The target is a Sigma-70-like protein from Microbacteriaceae.

Target sequence: MTEPRQLEATATRDGRWWLVRVPDLDAVGQARTVRDIPAVAAEVAALHLNVPEEDVDVHVTVHVSEEAERLWEEARKIEEEARAVQQRAAELRREAVRLSRADGYKLDAAAAAFGVTPGRIQQLAAEPVAS

Starting binder sequence: SMRELLRKMVDRLRGKDILIEIYHRNGKYVITIRAGDRIYTILLPDAERAKAFLKKFLGISEEKVDELLEEARKEGKTSISIRVKR

Backbone model:
Amino acid sequence: MTEPRQLEATATRDGRWWLVRVPDLDAVGQARTVRDIPAVAAEVAALHLNVPEEDVDVHVTVHVSEEAERLWEEARKIEEEARAVQQRAAELRREAVRLSRADGYKLDAAAAAFGVTPGRIQQLAAEPVAS
Amino acid sequence: SMRELLRKMVDRLRGKDILIEIYHRNGKYVITIRAGDRIYTILLPDAERAKAFLKKFLGISEEKVDELLEEARKEGKTSISIRVKR
């Protein structure tokens, strides 16, 4: 065998137990703790397929409340957007410096106009456009 | 939930003859159910959970369940064929 079979599993809380499902198989298991979930997933998948555990590679997704997960994902998306906005502002600052220099203004004039040091203007003029 | 999953599985088995194999390893029980071409595998953490499944969802008498689980524990494996009631 060149590679272990890749499988996905999910784990959701069911009372005081964790329900572990391997959706591509008709295989389920119960785990007592979060710590036990990977072992249960690998065991039930390997037993279902009648192979050694090293022949399966089960990637487990542990779920909590739907609302908590939604908020977490929303936060991640907002952070991503904030990063993109910051990058766009940085690009605009570099373009402003480029234009002032092309119009014949020296570093100290651009620095005064934009409220930064001449060293900062030099830095912005030297930065790659794609960063 | 586990209960909902097991109920759906049993609903598909109603009226059918099934082969149940029970394996014991390190205090855990693996129950496989063969119905035609379909195999279901359920891994349960202890004898109490295994007994509850066999009684509650498959309708096997407590006395027979105790016998099956003891045989699986001692021999590593046991099996029984049943017809799932409508």

All structures and binding outcomes here were predicted by computation, and none was measured.

In the first round, the Y40I and R49Q variant was predicted to gain strength over the starting binder. On the binder's third strand, I40 lay against target D26, as the tyrosine had. On its second helix, Q49 kept the arginine's contact with target W17 but lost the hydrogen bond to Q30. Meanwhile the first helix engaged further: binder L5 and M9 reached target V28, and binder R12 formed a salt bridge with D26. Those additions may explain the gain, though neither substitution could be credited alone. This variant became the incumbent.

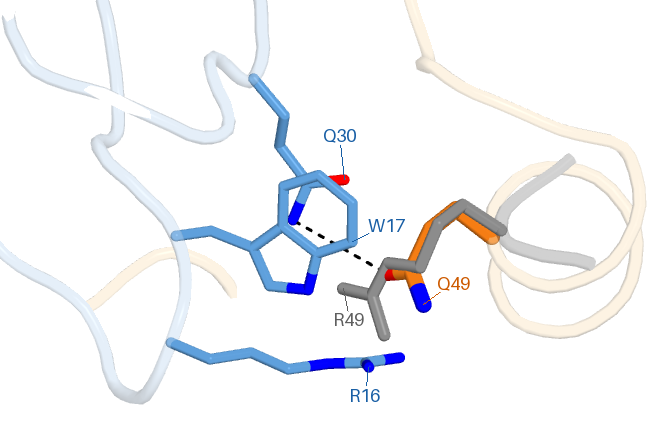
R49Q near target R16, W17 and Q30, with the old side chain gray, the new one orange and target residues blue. Here and below, any dashes link polar atoms that lie close in one sampled model; the description keeps to bonds found in a majority of the models.

The second round evaluated R25N with L43N, and the result was a far looser predicted binder than the incumbent. Binder R25 had rested on target L47. Binder L43 had made backbone hydrogen bonds to target V28 and Q30 while its side chain met V40, E43 and V44. The variant could not be placed reliably on the target, so its contacts were unknown. A short, polar asparagine plausibly suited neither greasy site, but the blame could not be divided.

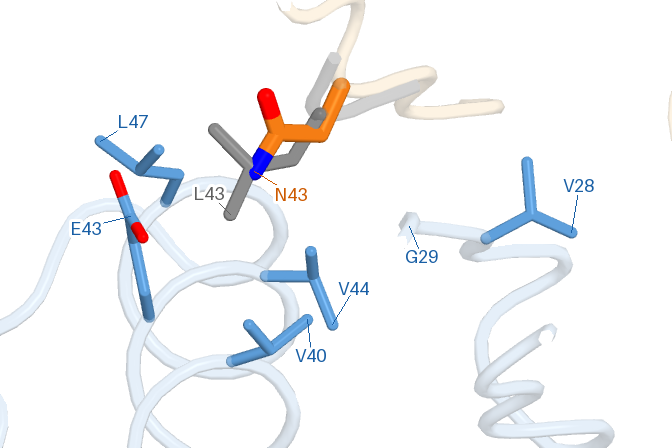
L43N among target V28, G29, V40, E43, V44 and L47.

With R3Y and L5H swapped into its first helix, the binder was expected to bind much like the incumbent. Position 3 only grazed target D14, before and after. H5 lost the leucine's contact with target L19, stayed against R21 and V28, and added a hydrogen bond to R21, perhaps trading nonpolar contact for a polar one. The incumbent stayed.

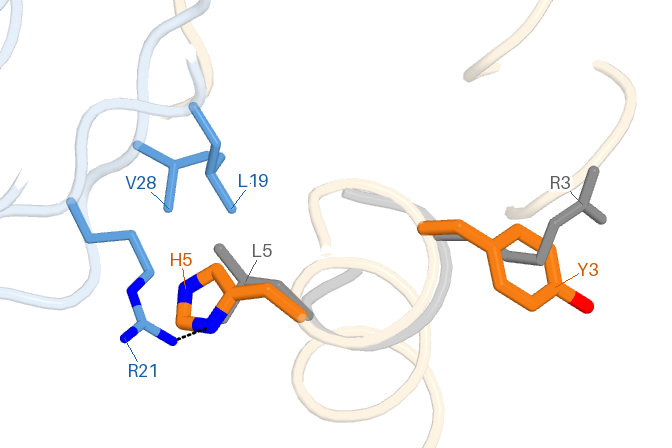
L5H and R3Y, with target L19, R21 and V28.

The next round modified the binder through R12E and I42V, and its computed affinity held steady. E12 gave up the salt bridge to target D26, while the smaller V42 still covered target V28. The bridge therefore seemed dispensable, possibly because binder R38 also paired with D26. Neither change was kept.

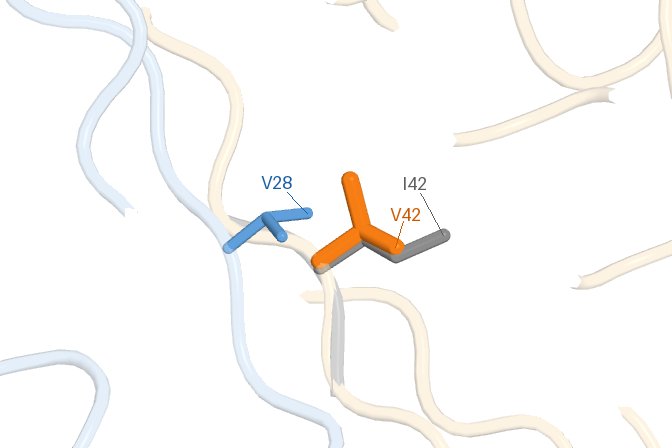
I42V beside target V28.

The N26K variant was then set against the incumbent, and its predicted binding was judged better. This binder loop position had no lasting contact with the target as either asparagine or lysine, so the contacts did not explain the gain. Added positive charge might have suited an acidic target, but that was conjecture. K26 joined I40 and Q49 in the new incumbent.

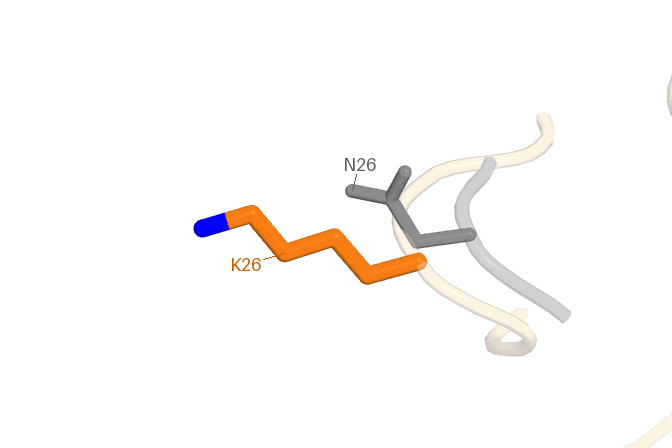
N26K, with no target residue close enough to draw.

The modelled interaction of the L43M variant lost strength against the incumbent. Methionine preserved the backbone hydrogen bonds to target V28 and Q30 and touched the same V40, E43 and V44. With the partners unchanged, the likely difference was fit: branched leucine may have filled the space better than a slender, flexible methionine. Leucine was retained.

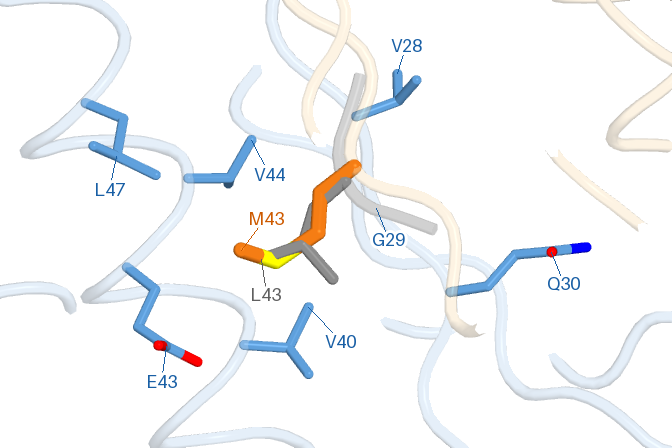
L43M against target V40, E43, V44 and L47, alongside V28, G29 and Q30.

The following round tested M9F with A35R, which gave a looser predicted binder. M9 had lain against target D26 and V28, whereas F9 only brushed them. Position 35, on the binder's second strand, made no stable target contact in either form. Although binder M2 gained target V28, binder T41 lost A27 and V44, and binder L43 lost V40. The third strand seemed to have been unsettled, by either substitution or both, and the pair was dropped.

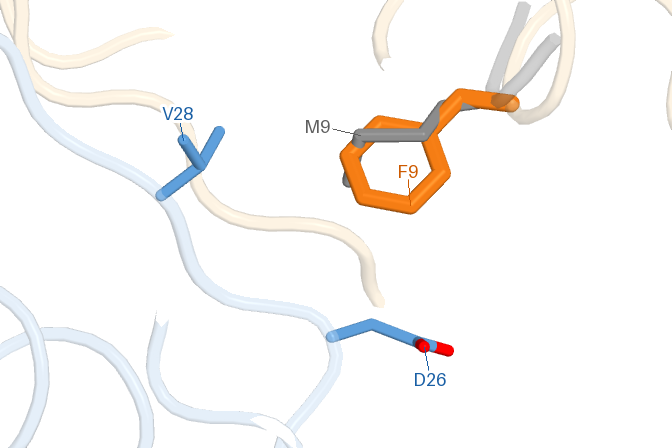
M9F beside target D26 and V28.

Swapping in E67R left predicted binding just like the incumbent's. Neither side chain engaged the target from this spot on the binder's third helix. Reversing the charge made no evident difference, which argued against positive charge being helpful just anywhere. E67 remained.

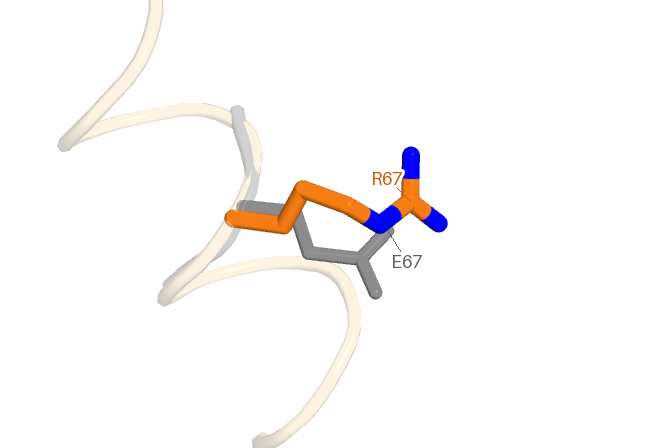
E67R, with no target residue within drawing range.

When the binder was altered through T78V, its expected affinity again held steady. Valine replaced a hydroxyl with a methyl on the fourth strand, where neither residue had a persistent target partner. The substitution was not adopted.

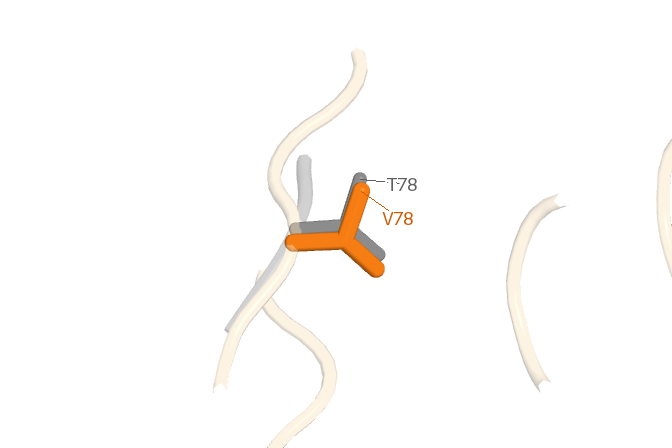
T78V, with no target residue near enough to show.

A variant carrying L5V and M9F was compared next, and its computed binding was judged equivalent. The shorter V5 lost target L19 but kept R21 and V28, and this time F9 stayed against D26 and V28. Binder M2 gained V28, while binder T41 lost A27. Phenylalanine was thus tolerable at position 9, suggesting either that valine made room for it or that A35R had contributed to the earlier loss. The incumbent stood.

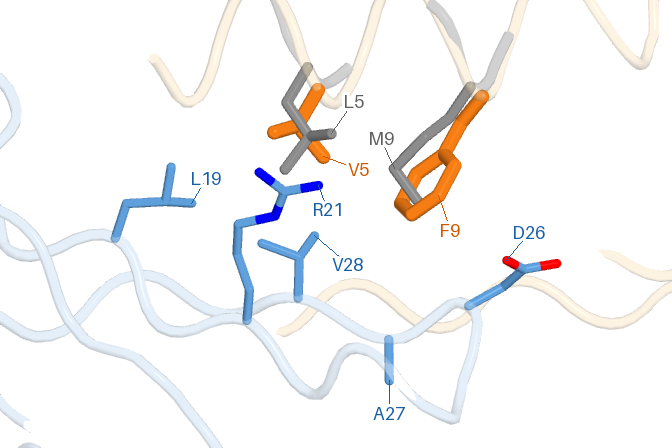
L5V and M9F facing target L19, R21, D26, A27 and V28.

With L5V alone, the predicted interaction kept the incumbent's strength. Valine retained only target R21, letting go of L19 and V28. The leucine's extra reach apparently mattered little, but removing it brought no benefit, so L5 stayed.

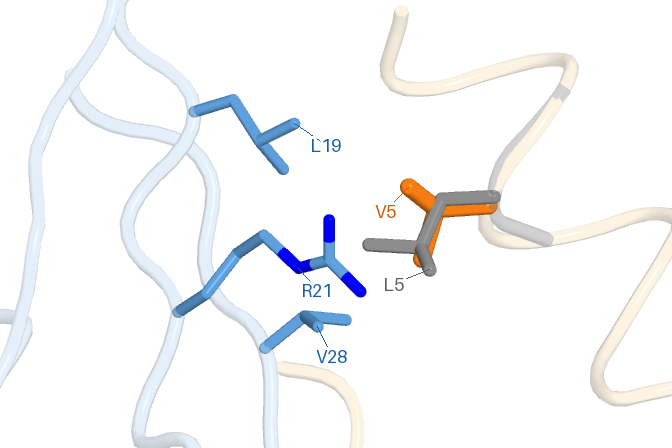
L5V near target L19, R21 and V28.

The next round evaluated M2E with M9L, and the model gave a far looser binder than the incumbent. M2 had lain on target L19 and made a backbone hydrogen bond to D14. E2 lost both interactions and placed its negative charge beside that aspartate, while L9 scarcely reached target D26 and V28. Binder R3 gained a salt bridge to D14, but binder L5, I39 and T41 lost target V28, H48 and V44, respectively. Charge repulsion and lost nonpolar contact were plausible causes, although M2E was never tested alone. Both methionines were kept.

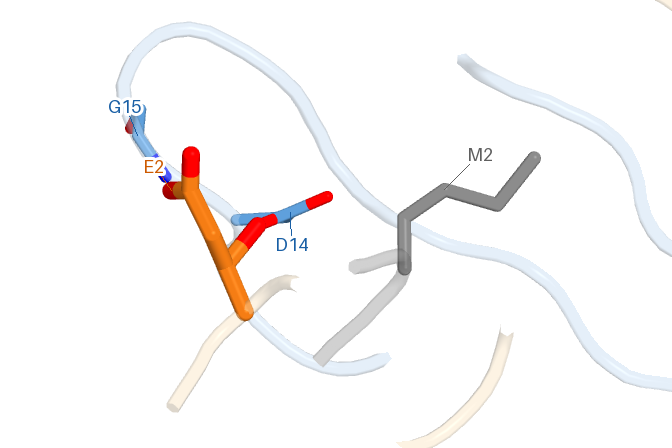
M2E near target D14 and G15, with the old binder laid onto the new pose.

With R12E and I40Y swapped in, the binder was predicted to bind about as well as the incumbent. E12 again lost the bridge to target D26, and the restored Y40 lay against D26 as isoleucine had. Binder M9 came away from D26 and V28, while binder M2 gained V28. Position 40 seemed to accept either residue, which cautioned against crediting the first round's gain to Y40I alone. Nothing was carried forward.

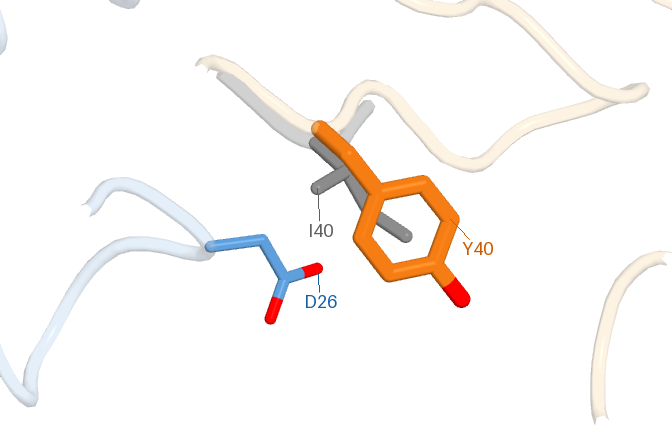
I40Y beside target D26.

The binder was then modified through K28Y on its second strand, and its modelled affinity held level. The lysine's salt bridge with target E43 gave way to tyrosine contact with target V40. Nonpolar packing may have offset the lost charge pair, or neither may have counted for much. K28 remained.

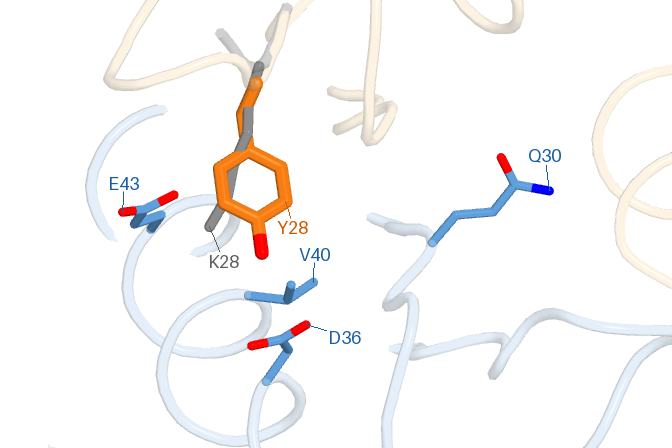
K28Y near target Q30, D36, V40 and E43.

The L5F variant was weighed against the incumbent, and its predicted binding was judged worse. F5 still touched target R21 and V28 but lost L19. Binder M9 also lost D26 and V28, and binder T41 lost V44. Since histidine and valine had shed L19 without a penalty, the larger ring more likely hurt by displacing neighboring contacts. It was discarded.

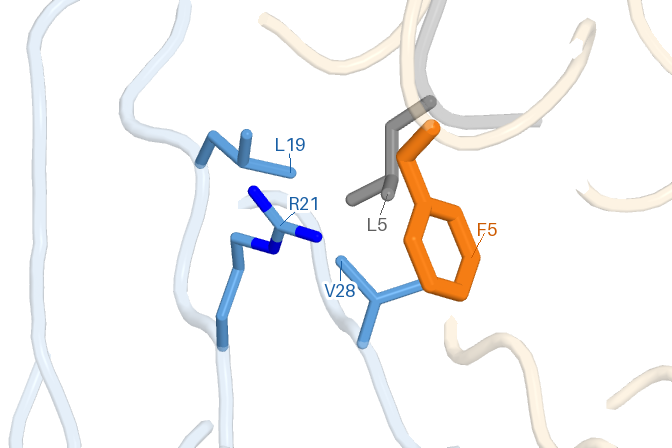
L5F near target L19, R21 and V28.

The variant with K56G and L69A kept the incumbent's strength in the prediction. These positions, on the binder's second and third helices, had no sustained target contact before or after. Glycine can destabilize a helix and alanine can leave a cavity, but no cost to binding appeared. The incumbent was unchanged.

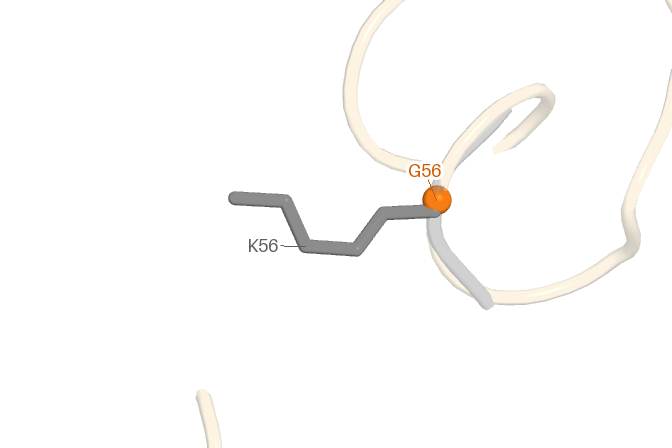
K56G, with no target residue close enough to appear.

The best design overall carried N26K, Y40I and R49Q. It was predicted to bind far better than the starting binder, with a confidently modelled interface.

Final binder sequence: SMRELLRKMVDRLRGKDILIEIYHRKGKYVITIRAGDRIITILLPDAEQAKAFLKKFLGISEEKVDELLEEARKEGKTSISIRVKR

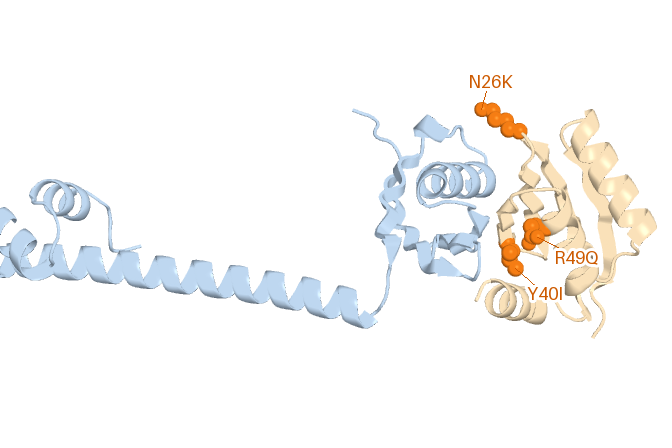
The whole final complex, with the target pale blue, the binder pale orange and the side chains that differ from the start as orange spheres.

For this target, the predictions favored a binder strand paired with the backbone of target D26, V28 and Q30 through binder T41 and L43. T41 also hydrogen-bonded to target H48, and leucine was preferred over methionine at position 43, against target V40, E43 and V44. Around this strand, binder Y23, R25 and V30 covered target L47, binder P45 and Q49 met target W17, and binder R38 and D46 paired with target D26 and R32.

On the binder's first helix, the predictions favored keeping M2 and M9 over target L19 and V28, with a moderately sized residue at position 5. Lysine was preferred at binder position 26, for reasons the contacts left open, whereas the salt bridges from binder R12 and K28 appeared replaceable. The changes to avoid were phenylalanine at position 5 and, with less certainty because they came in pairs, an acid facing target D14, arginine at position 35, and asparagine at positions 25 and 43.